# Antibody variants against RNA polymerase subunit omega

The target is DNA-directed RNA polymerase subunit omega from the PVC group.

Target sequence: MIEALKSDEIVQKVGGRFRLTALIQKRLGEIIDGARPLVERNGMSDLEIVIEEIMQDKITINDGTGGDA

Starting antibody Fv, numbered sequentially along each chain: VH: EVQLVESGGGLVQPGGSLRLSCAASGFTLTNYIMNWVRQAPGKGLEWVGEIQVSGDTETTHYAESVKGRFTISRDDSKNSLYLQMNSLKTEDTAVYYCARLRVVLSGLSPSSYYLDPWGQGTTVTVSS VL: DIVMTQTPLSLSVTPGQPASISCKSSQSLTARVGTTFLNWVLQKPGQSPQRLIYEASKRASGVPDRFSGSGSGTDFTLKISRVEAEDVGVYYCMQLKLLATFGQGTKLEIK

Backbone model:
């Protein structure tokens, strides 16, 4: 189990486990389709990269209320 | 308010060196992939390079036209990005912009990717 | 590298008339999960570039609704329904799937 997924921090950052799963799958799909990672791979799997991107605040998470910043 | 301000441009002879700066305010520079983009007189936009920070490490990428001559770096204490330009050629004459890559995840909506903000640019002239 | 090709490279338009700009990419800019990596950037005379359209079709904050973007895969279009004097400038398509690349730009002028 990826260490960050064991804590409530990531769930609280995105606003719930359902929302977290949806965001992870969306970003994972982008990386699988060839989008570059926003963090260094360092031997990480694509899933680990997505979790790290969220934890390092490389991705702004917008809950659909404000649009762009 | 988010802002980028480039500086350090000027007149330099071919073969010379120059260091450009990009000062960021309103956001933490290391949370984002930062880009340098240039525009030669009368020409279009050309991507120059980027810097990506991941924990303690950083990764840079460069356009082939500048690889080996240009180096992107940062100073976290000043929240600033740098472009060190060595072995300058007349073809490097351009306005140089820095720009922040945004990646925004929104619930069920597709992710958004864009460059914002852009700085106002700094002019480099490489001439004998 | 993803090559971006714009047509036309120059437009001269009577005020109030529509304008259309095409952008083609050398590979798909649409992810299976719906993400589109295509942007339009506007550079007005004497100014730095500013974002105009992101995700192929979404207007940036403050962009009038006479601007619209469309397309998917490798083919994209920017339309201005009624050109105004303030729309003068150079329009670039740009992809952010990989290392950023730009189209050659389309200069819009008023005749």
């Amino acid at each position: 189990m990826i260490e960050a997924l064991k804590s409530d921090e990531i769930v609280q950052k995105v606003g719930g486990r359902f929302r977290l799963t949806a965001l992870i799958q969306k970003r994972l799909g982008e990386i699988i389709d060839g989008a570059r990672p926003l963090v260094e791979r360092n031997g990480m799997s694509d899933l680990e990269i997505v979790i790290e991107e969220i934890m390092q605040d490389k991705i702004t998470i917008n809950d659909g209320t404000g649009g762009d910043a | 308010e988010v802002q980028l301000v480039e500086s350090g441009g000027g007149l330099v002879q071919p073969g010379g060196s120059l260091r450009l700066s990009c000062a960021a305010s309103g956001f933490t520079l290391t949370n984002y992939i930062m880009n340098w983009v240039r525009q030669a007189p009368g020409k279009g936009l050309e991507w120059v390079g980027e810097i990506q920070v991941s924990g303690d490490t950083e990764t840079t990428h460069y356009a082939e036209s500048v690889k080996g001559r240009f180096t992107i770096s940062r100073d976290d204490s000043k929240n600033s990005l740098y472009l060190q330009m060595n072995s300058l050629k007349t073809e490097d004459t351009a306005v140089y912009y820095c720009a922040r890559l945004r990646v925004v995840l929104s619930g069920l909506s597709p992710s958004s990717y864009y460059l914002d903000p852009w700085g106002q640019g700094t002019t480099v002239t490489v001439s004998s | 590298d993803i090559v971006m090709t714009q047509t036309p490279l120059s437009l001269s338009v009577t005020p109030g008339q529509p304008a259309s700009i095409s952008c083609k990419s050398s590979q798909s800019l649409t992810a299976r999960v719906g993400t589109t990596f295509l942007n339009w950037v506007l550079q007005k005379p004497g100014q730095s570039p500013q974002r105009l359209i992101y995700e192929a079709s979404k207007r940036a904050s403050g962009v009038p609704d006479r601007f619209s973007g469309s397309g998917s895969g490798t083919d994209f279009t920017l339309k201005i329904s009624r050109v105004e004097a303030e729309d003068v400038g150079v329009y670039y398509c740009m992809q952010l799937k990989l290392l950023a690349t730009f189209g050659q730009g389309t200069k819009l002028e008023i005749k």

All structures and binding outcomes here are computational predictions, and none comes from an assay.

## Heavy and light loops around target K26, E30 and T60

The combination of heavy I33Y, V104Y and S109D is likely a setback. In the starting design, which serves as the template, heavy I33 rests on target L38, heavy V104 rests on target T60, and the heavy S109 backbone hydrogen-bonds to target K26. The mutant cannot be placed reliably, so its contacts are unknown. The tyrosines may crowd sites that fit smaller side chains, but no one mutation can be blamed.

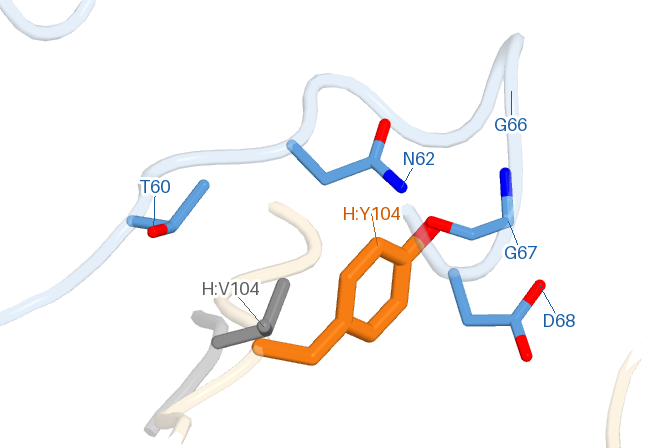
Heavy V104Y, overlaid on the template's pose near target T60, N62 and D68, with the old side chain gray, the new one orange and target residues blue. Here and below, any dashes link polar atoms that lie close in one sampled model; some don't hold up in repeat predictions, and the text doesn't count them.

The model suggests that light R32H, T35Y and L98W together leave affinity lower than before. In the template, light R32 forms a salt bridge with target D33, light T35 hydrogen-bonds to target E30, and light L98 grazes target G34 and R36. No dependable pose emerges for the mutant. Added aromatic bulk is a possible cause, and the template stays as it is.

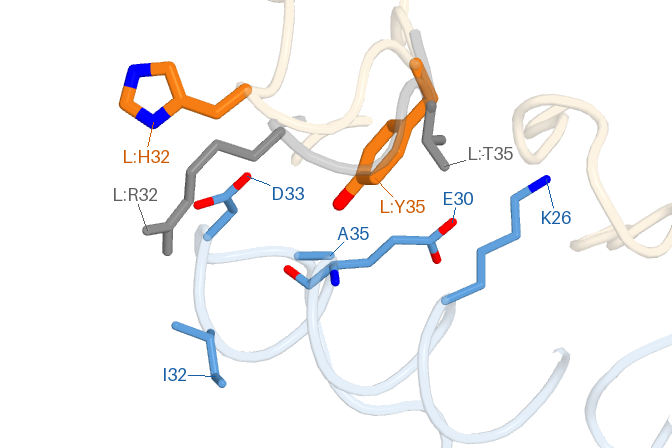
Light T35Y and R32H with target K26, E30 and D33.

Adding heavy L105V with light F37H and S61H should make binding no different. In CDR-H3, heavy V105 keeps the leucine's backbone bonds to target T60 and N62 and its packing on target L23 and I59, and also meets target R27. Light H37 loses the packing on target E30 and A35, and light H61 loses the backbone bond to target D68. Either these light contacts matter little or the changes offset one another. None is kept.

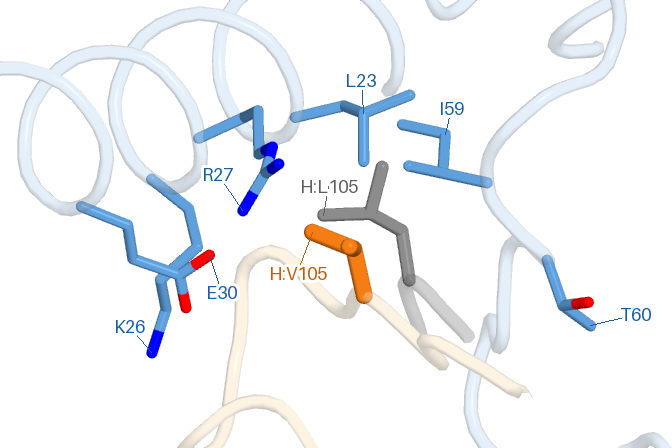
Heavy L105V among target L23, R27, I59 and T60.

Note on heavy S106A: predicted binding stays put. Alanine still lies against target N62 but cannot make the serine's hydrogen bond to that residue's backbone. The hydroxyl appears dispensable in this template, which is unchanged.

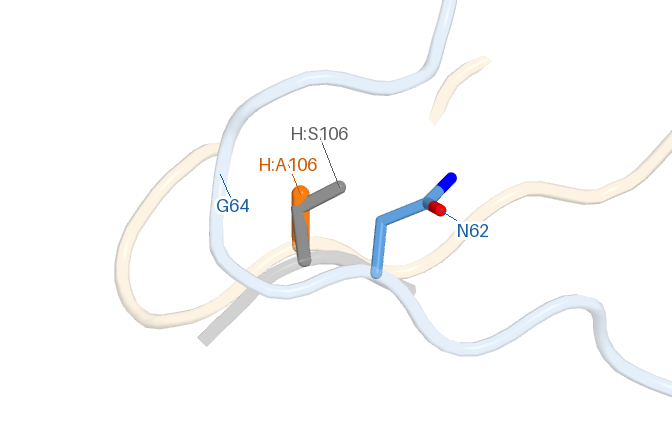
Heavy S106A beside target N62 and G64.

With heavy R102K in place, computed binding stays level. The CDR-H3 arginine hydrogen-bonds to target T60, whereas lysine leans on T60 and bonds to the backbone of target A69. Trading one polar contact for another at the same charge seems an even exchange, and arginine stays.

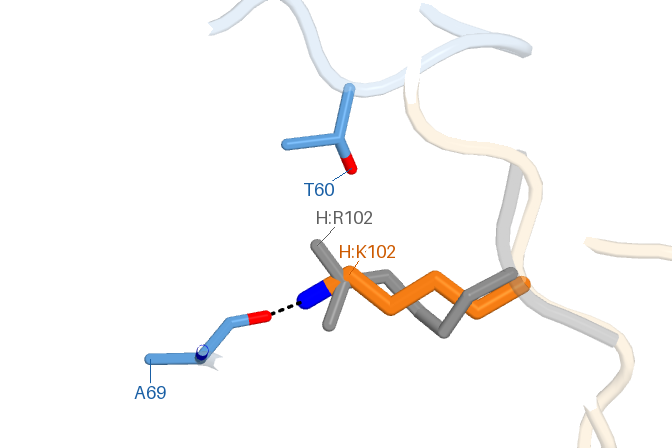
Heavy R102K with target T60 and A69.

## The target loops bearing D33, L38 and K58

Light R32T is likely a wash. This CDR-L1 position gives up its salt bridge and packing with target D33, but keeps its backbone bond, and threonine adds a side-chain hydrogen bond to D33. A neutral donor apparently serves this aspartate as well as a positive charge does. The template is retained.

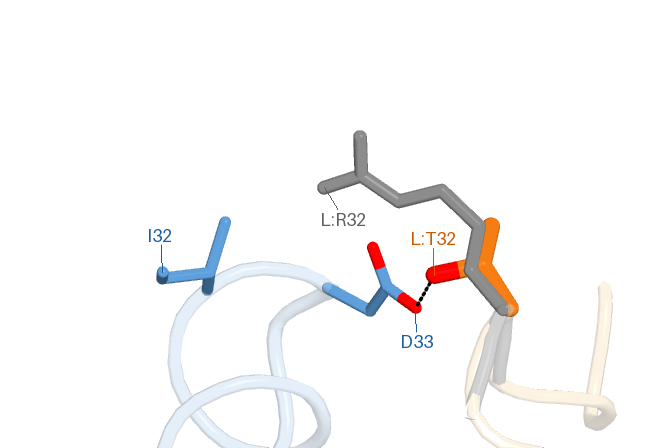
Light R32T next to target I32 and D33.

The model suggests that heavy V53I leaves affinity where it was. Both residues bond to target K58 through the CDR-H2 backbone, so the extra carbon finds no new partner. Some contacts elsewhere lapse, including the bond from heavy G55 to target Q56, and the mutation is set aside.

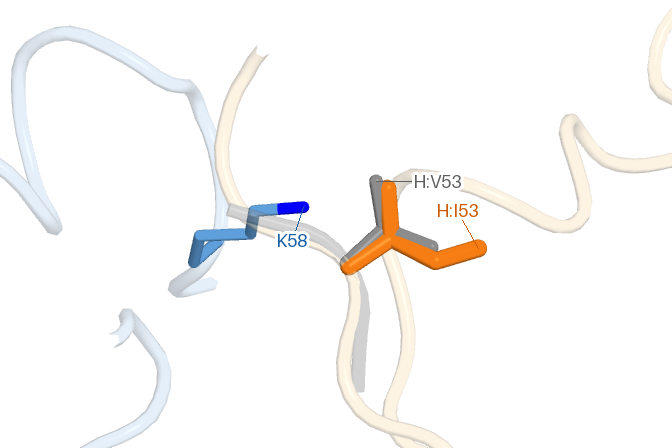
Heavy V53I beside target K58.

Adding heavy Q52R to the binder should make no difference to binding. The CDR-H2 glutamine lies over target L38 and V39 and bonds to the V39 backbone. Arginine preserves the packing, bonds instead to the backbone of target P37, and forms a salt bridge with target E40. The cost of drawing those charges out of water may cancel the benefit of pairing them. Glutamine stays in the template.

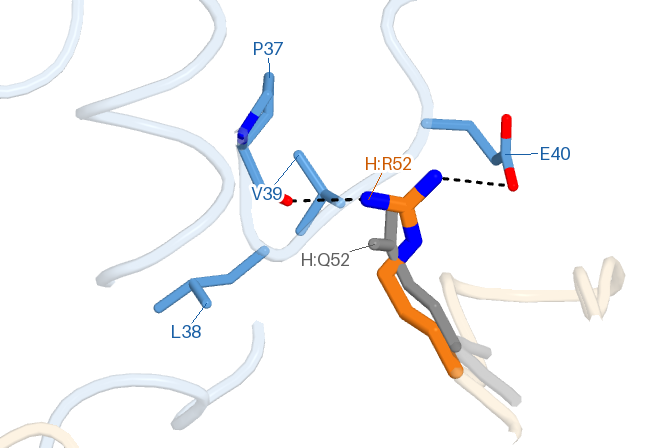
Heavy Q52R along target P37, L38, V39 and E40.

Note on light L99Y: modelled binding stays put. The CDR-L3 leucine only brushes target R36, while tyrosine settles against it. Aromatic rings often pair well with arginine, but this contact brings no evident gain, and the mutation is not kept.

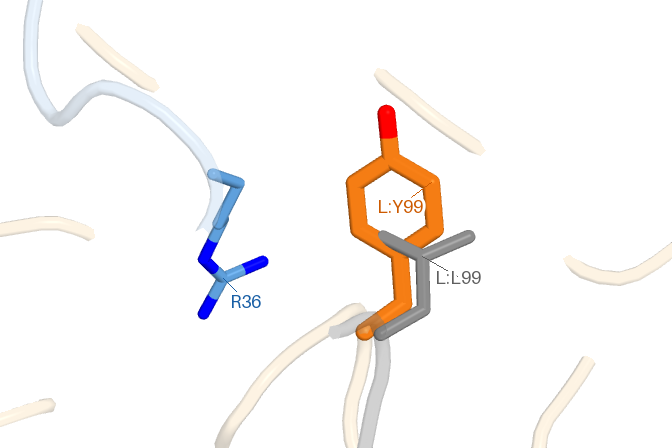
Light L99Y beside target R36.

## The target's T60 strand and C-terminal tail

With light Y54H in place, expected binding stays level. The framework tyrosine makes glancing contact with target D68, and the smaller histidine has no lasting partner. There seems to be little to lose here, and the template keeps tyrosine.

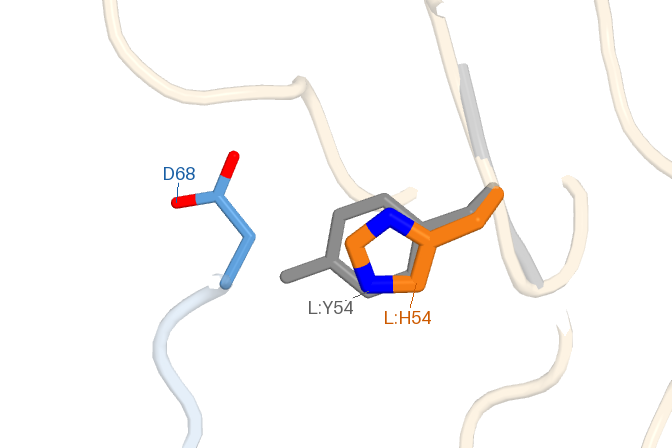
Light Y54H near target D68.

Heavy R102V is likely a wash. Valine cannot supply the arginine's hydrogen bond to target T60 and only skims target A69. Together with the lysine mutant, this suggests that the position needs neither charge nor a side-chain bond. The template is unchanged.

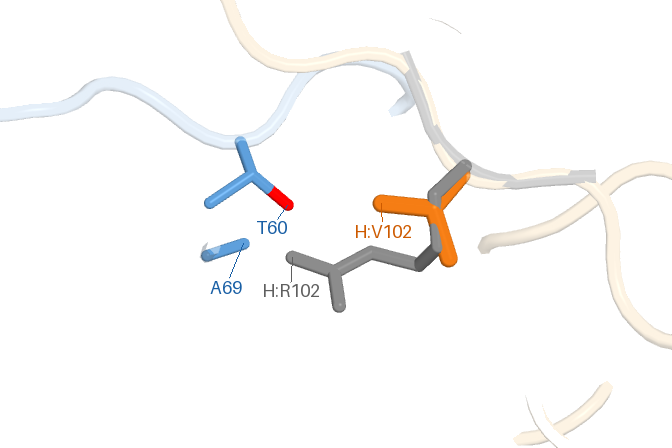
Heavy R102V with target T60 and A69.

The model suggests that heavy V104T leaves affinity unchanged. Threonine has nearly the same branched shape as valine and sits against target T60 as valine does. Shape may therefore count for more than polarity here. Valine is retained.

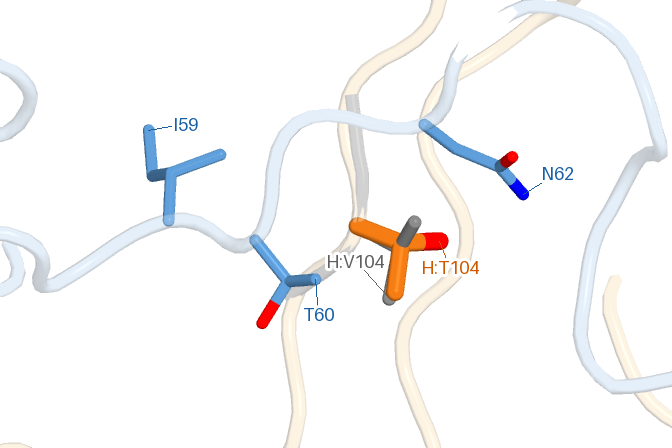
Heavy V104T alongside target I59, T60 and N62.

## The target helix from R19 to D33 and the adjoining loop

Adding heavy Y113H to the binder should make binding tighter. The CDR-H3 tyrosine hydrogen-bonds to target R27 and E30 and presses against E30, while histidine keeps only the E30 bond. Elsewhere, light K97 gains packing on target A35, and heavy V103 loses it on target I59. The smaller ring may fit more easily, but the contacts do not explain the gain. This mutant becomes the template.

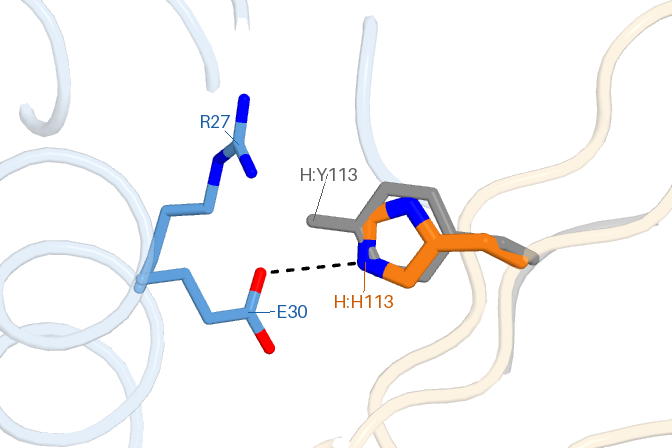
Heavy Y113H with target R27 and E30.

Note on heavy I33D and R100H with light A31Y: predicted binding goes down sharply. In the template, heavy I33 covers target L38, light A31 fits against target E30 and D33, and heavy R100 has no persistent target contact. The mutant's pose is too uncertain to read. A carboxylate facing leucine and a large ring in an alanine's space are both plausible faults, though heavy R100H could also act indirectly. All are dropped.

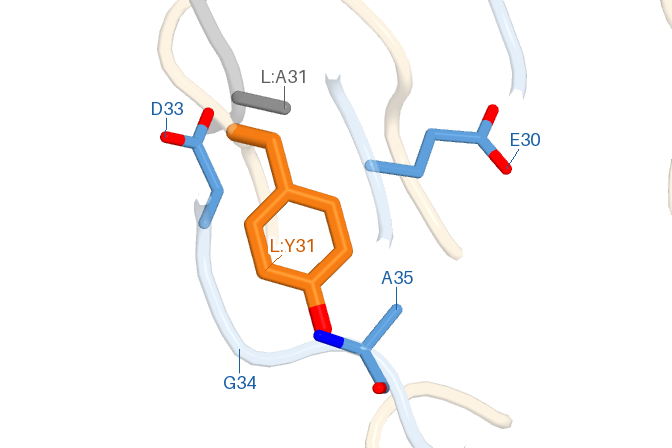
Light A31Y near target E30, D33, G34 and A35.

With heavy G107V in place, computed binding rises. Glycine offers only a backbone hydrogen bond to target K26. Valine keeps that bond and lays its side chain against R19, A22 and L23 on the target helix, while heavy L105 gains contact with target R27. The benefit probably comes from covering nonpolar surface that glycine leaves open. The mutation joins heavy Y113H in the template.

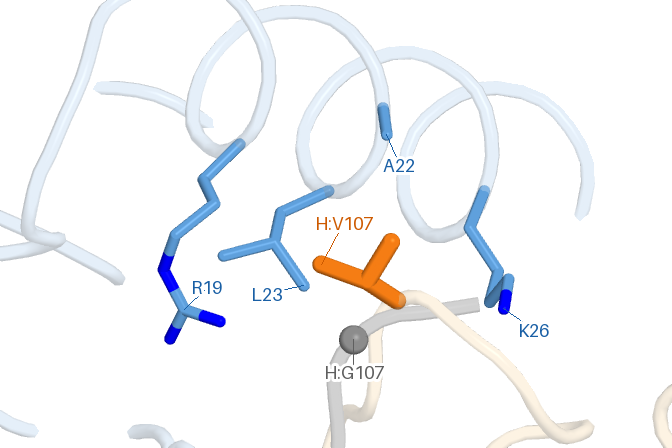
Heavy G107V with target R19, A22, L23 and K26.

Light L99P is likely a large setback. The leucine's faint contact with target R36 disappears, and nearby light K97 loses its backbone-to-backbone bond with R36. Light L96, light L98 and heavy E50 make new contacts with that arginine, while heavy G55 and Y114 lose their bonds to target Q56 and D68, respectively. Since tyrosine is tolerated here, the probable cause is proline's constrained backbone reshaping CDR-L3. Leucine stays.

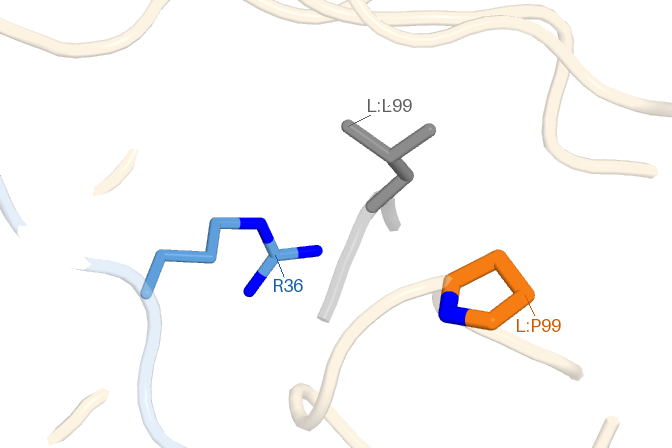
Light L99P beside target R36.

The model suggests that heavy Q52M and R102V with light R32H leave affinity higher than before. Heavy M52 gives up the glutamine's bond to the target V39 backbone but extends its packing from target L38 and V39 to E40, a surface that may suit a flexible nonpolar chain. Heavy V102 sheds the arginine's bonds to target T60 and A69. Light H32 replaces the salt bridge to target D33 with a hydrogen bond, keeps the backbone bond, and rests against target G29 and D33.

The credit cannot be divided, although heavy R102V alone appears neutral on an earlier template. Light R32H also occurs in the unfavorable mutant with light T35Y and L98W, which hints that those partners cause the trouble there. All three mutations are carried forward.

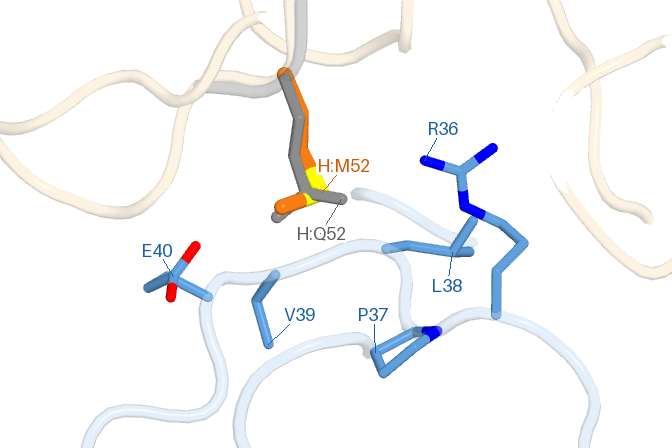
Heavy Q52M along target R36 through E40.

## The whole interface

The best design carries heavy Q52M, R102V, G107V and Y113H with light R32H, and is predicted to bind far better than the start.

Final sequence: VH: EVQLVESGGGLVQPGGSLRLSCAASGFTLTNYIMNWVRQAPGKGLEWVGEIMVSGDTETTHYAESVKGRFTISRDDSKNSLYLQMNSLKTEDTAVYYCARLVVVLSVLSPSSHYLDPWGQGTTVTVSS VL: DIVMTQTPLSLSVTPGQPASISCKSSQSLTAHVGTTFLNWVLQKPGQSPQRLIYEASKRASGVPDRFSGSGSGTDFTLKISRVEAEDVGVYYCMQLKLLATFGQGTKLEIK

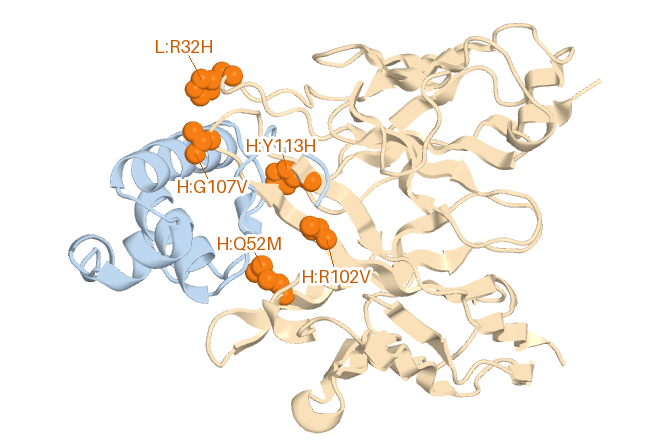
The final complex, with the target pale blue, the binder pale orange and side chains that differ from the start as orange spheres.

The predictions favor a CDR-H3 that pairs its backbone with target T60 and N62 through heavy V103 and L105, while nonpolar side chains cover target L23, L38 and I59. The clearest single preferences are valine over glycine at heavy 107, against the target helix, and histidine over tyrosine at heavy 113, facing target E30. Heavy S111 and light T35 give that glutamate further small hydrogen-bond donors.

Along the adjoining loop, the favored design sets nonpolar heavy I33 and M52 on target L38, and holds target R36 with acidic heavy E50 and the light K97 backbone. Light 32 appears to suit a hydrogen-bond donor for target D33, with no need for a salt bridge. Heavy 102 accepts either a basic residue or valine.

The predictions argue against proline at light 99. Less certainly, because these mutations come only in groups, they discourage acid or tyrosine at heavy 33, acid at heavy 109, histidine at heavy 100, and large aromatics at heavy 104 or light 31, 35 and 98. Overall, they favor preserved backbone bonds and closely fitting side chains over added charge pairs or bulk.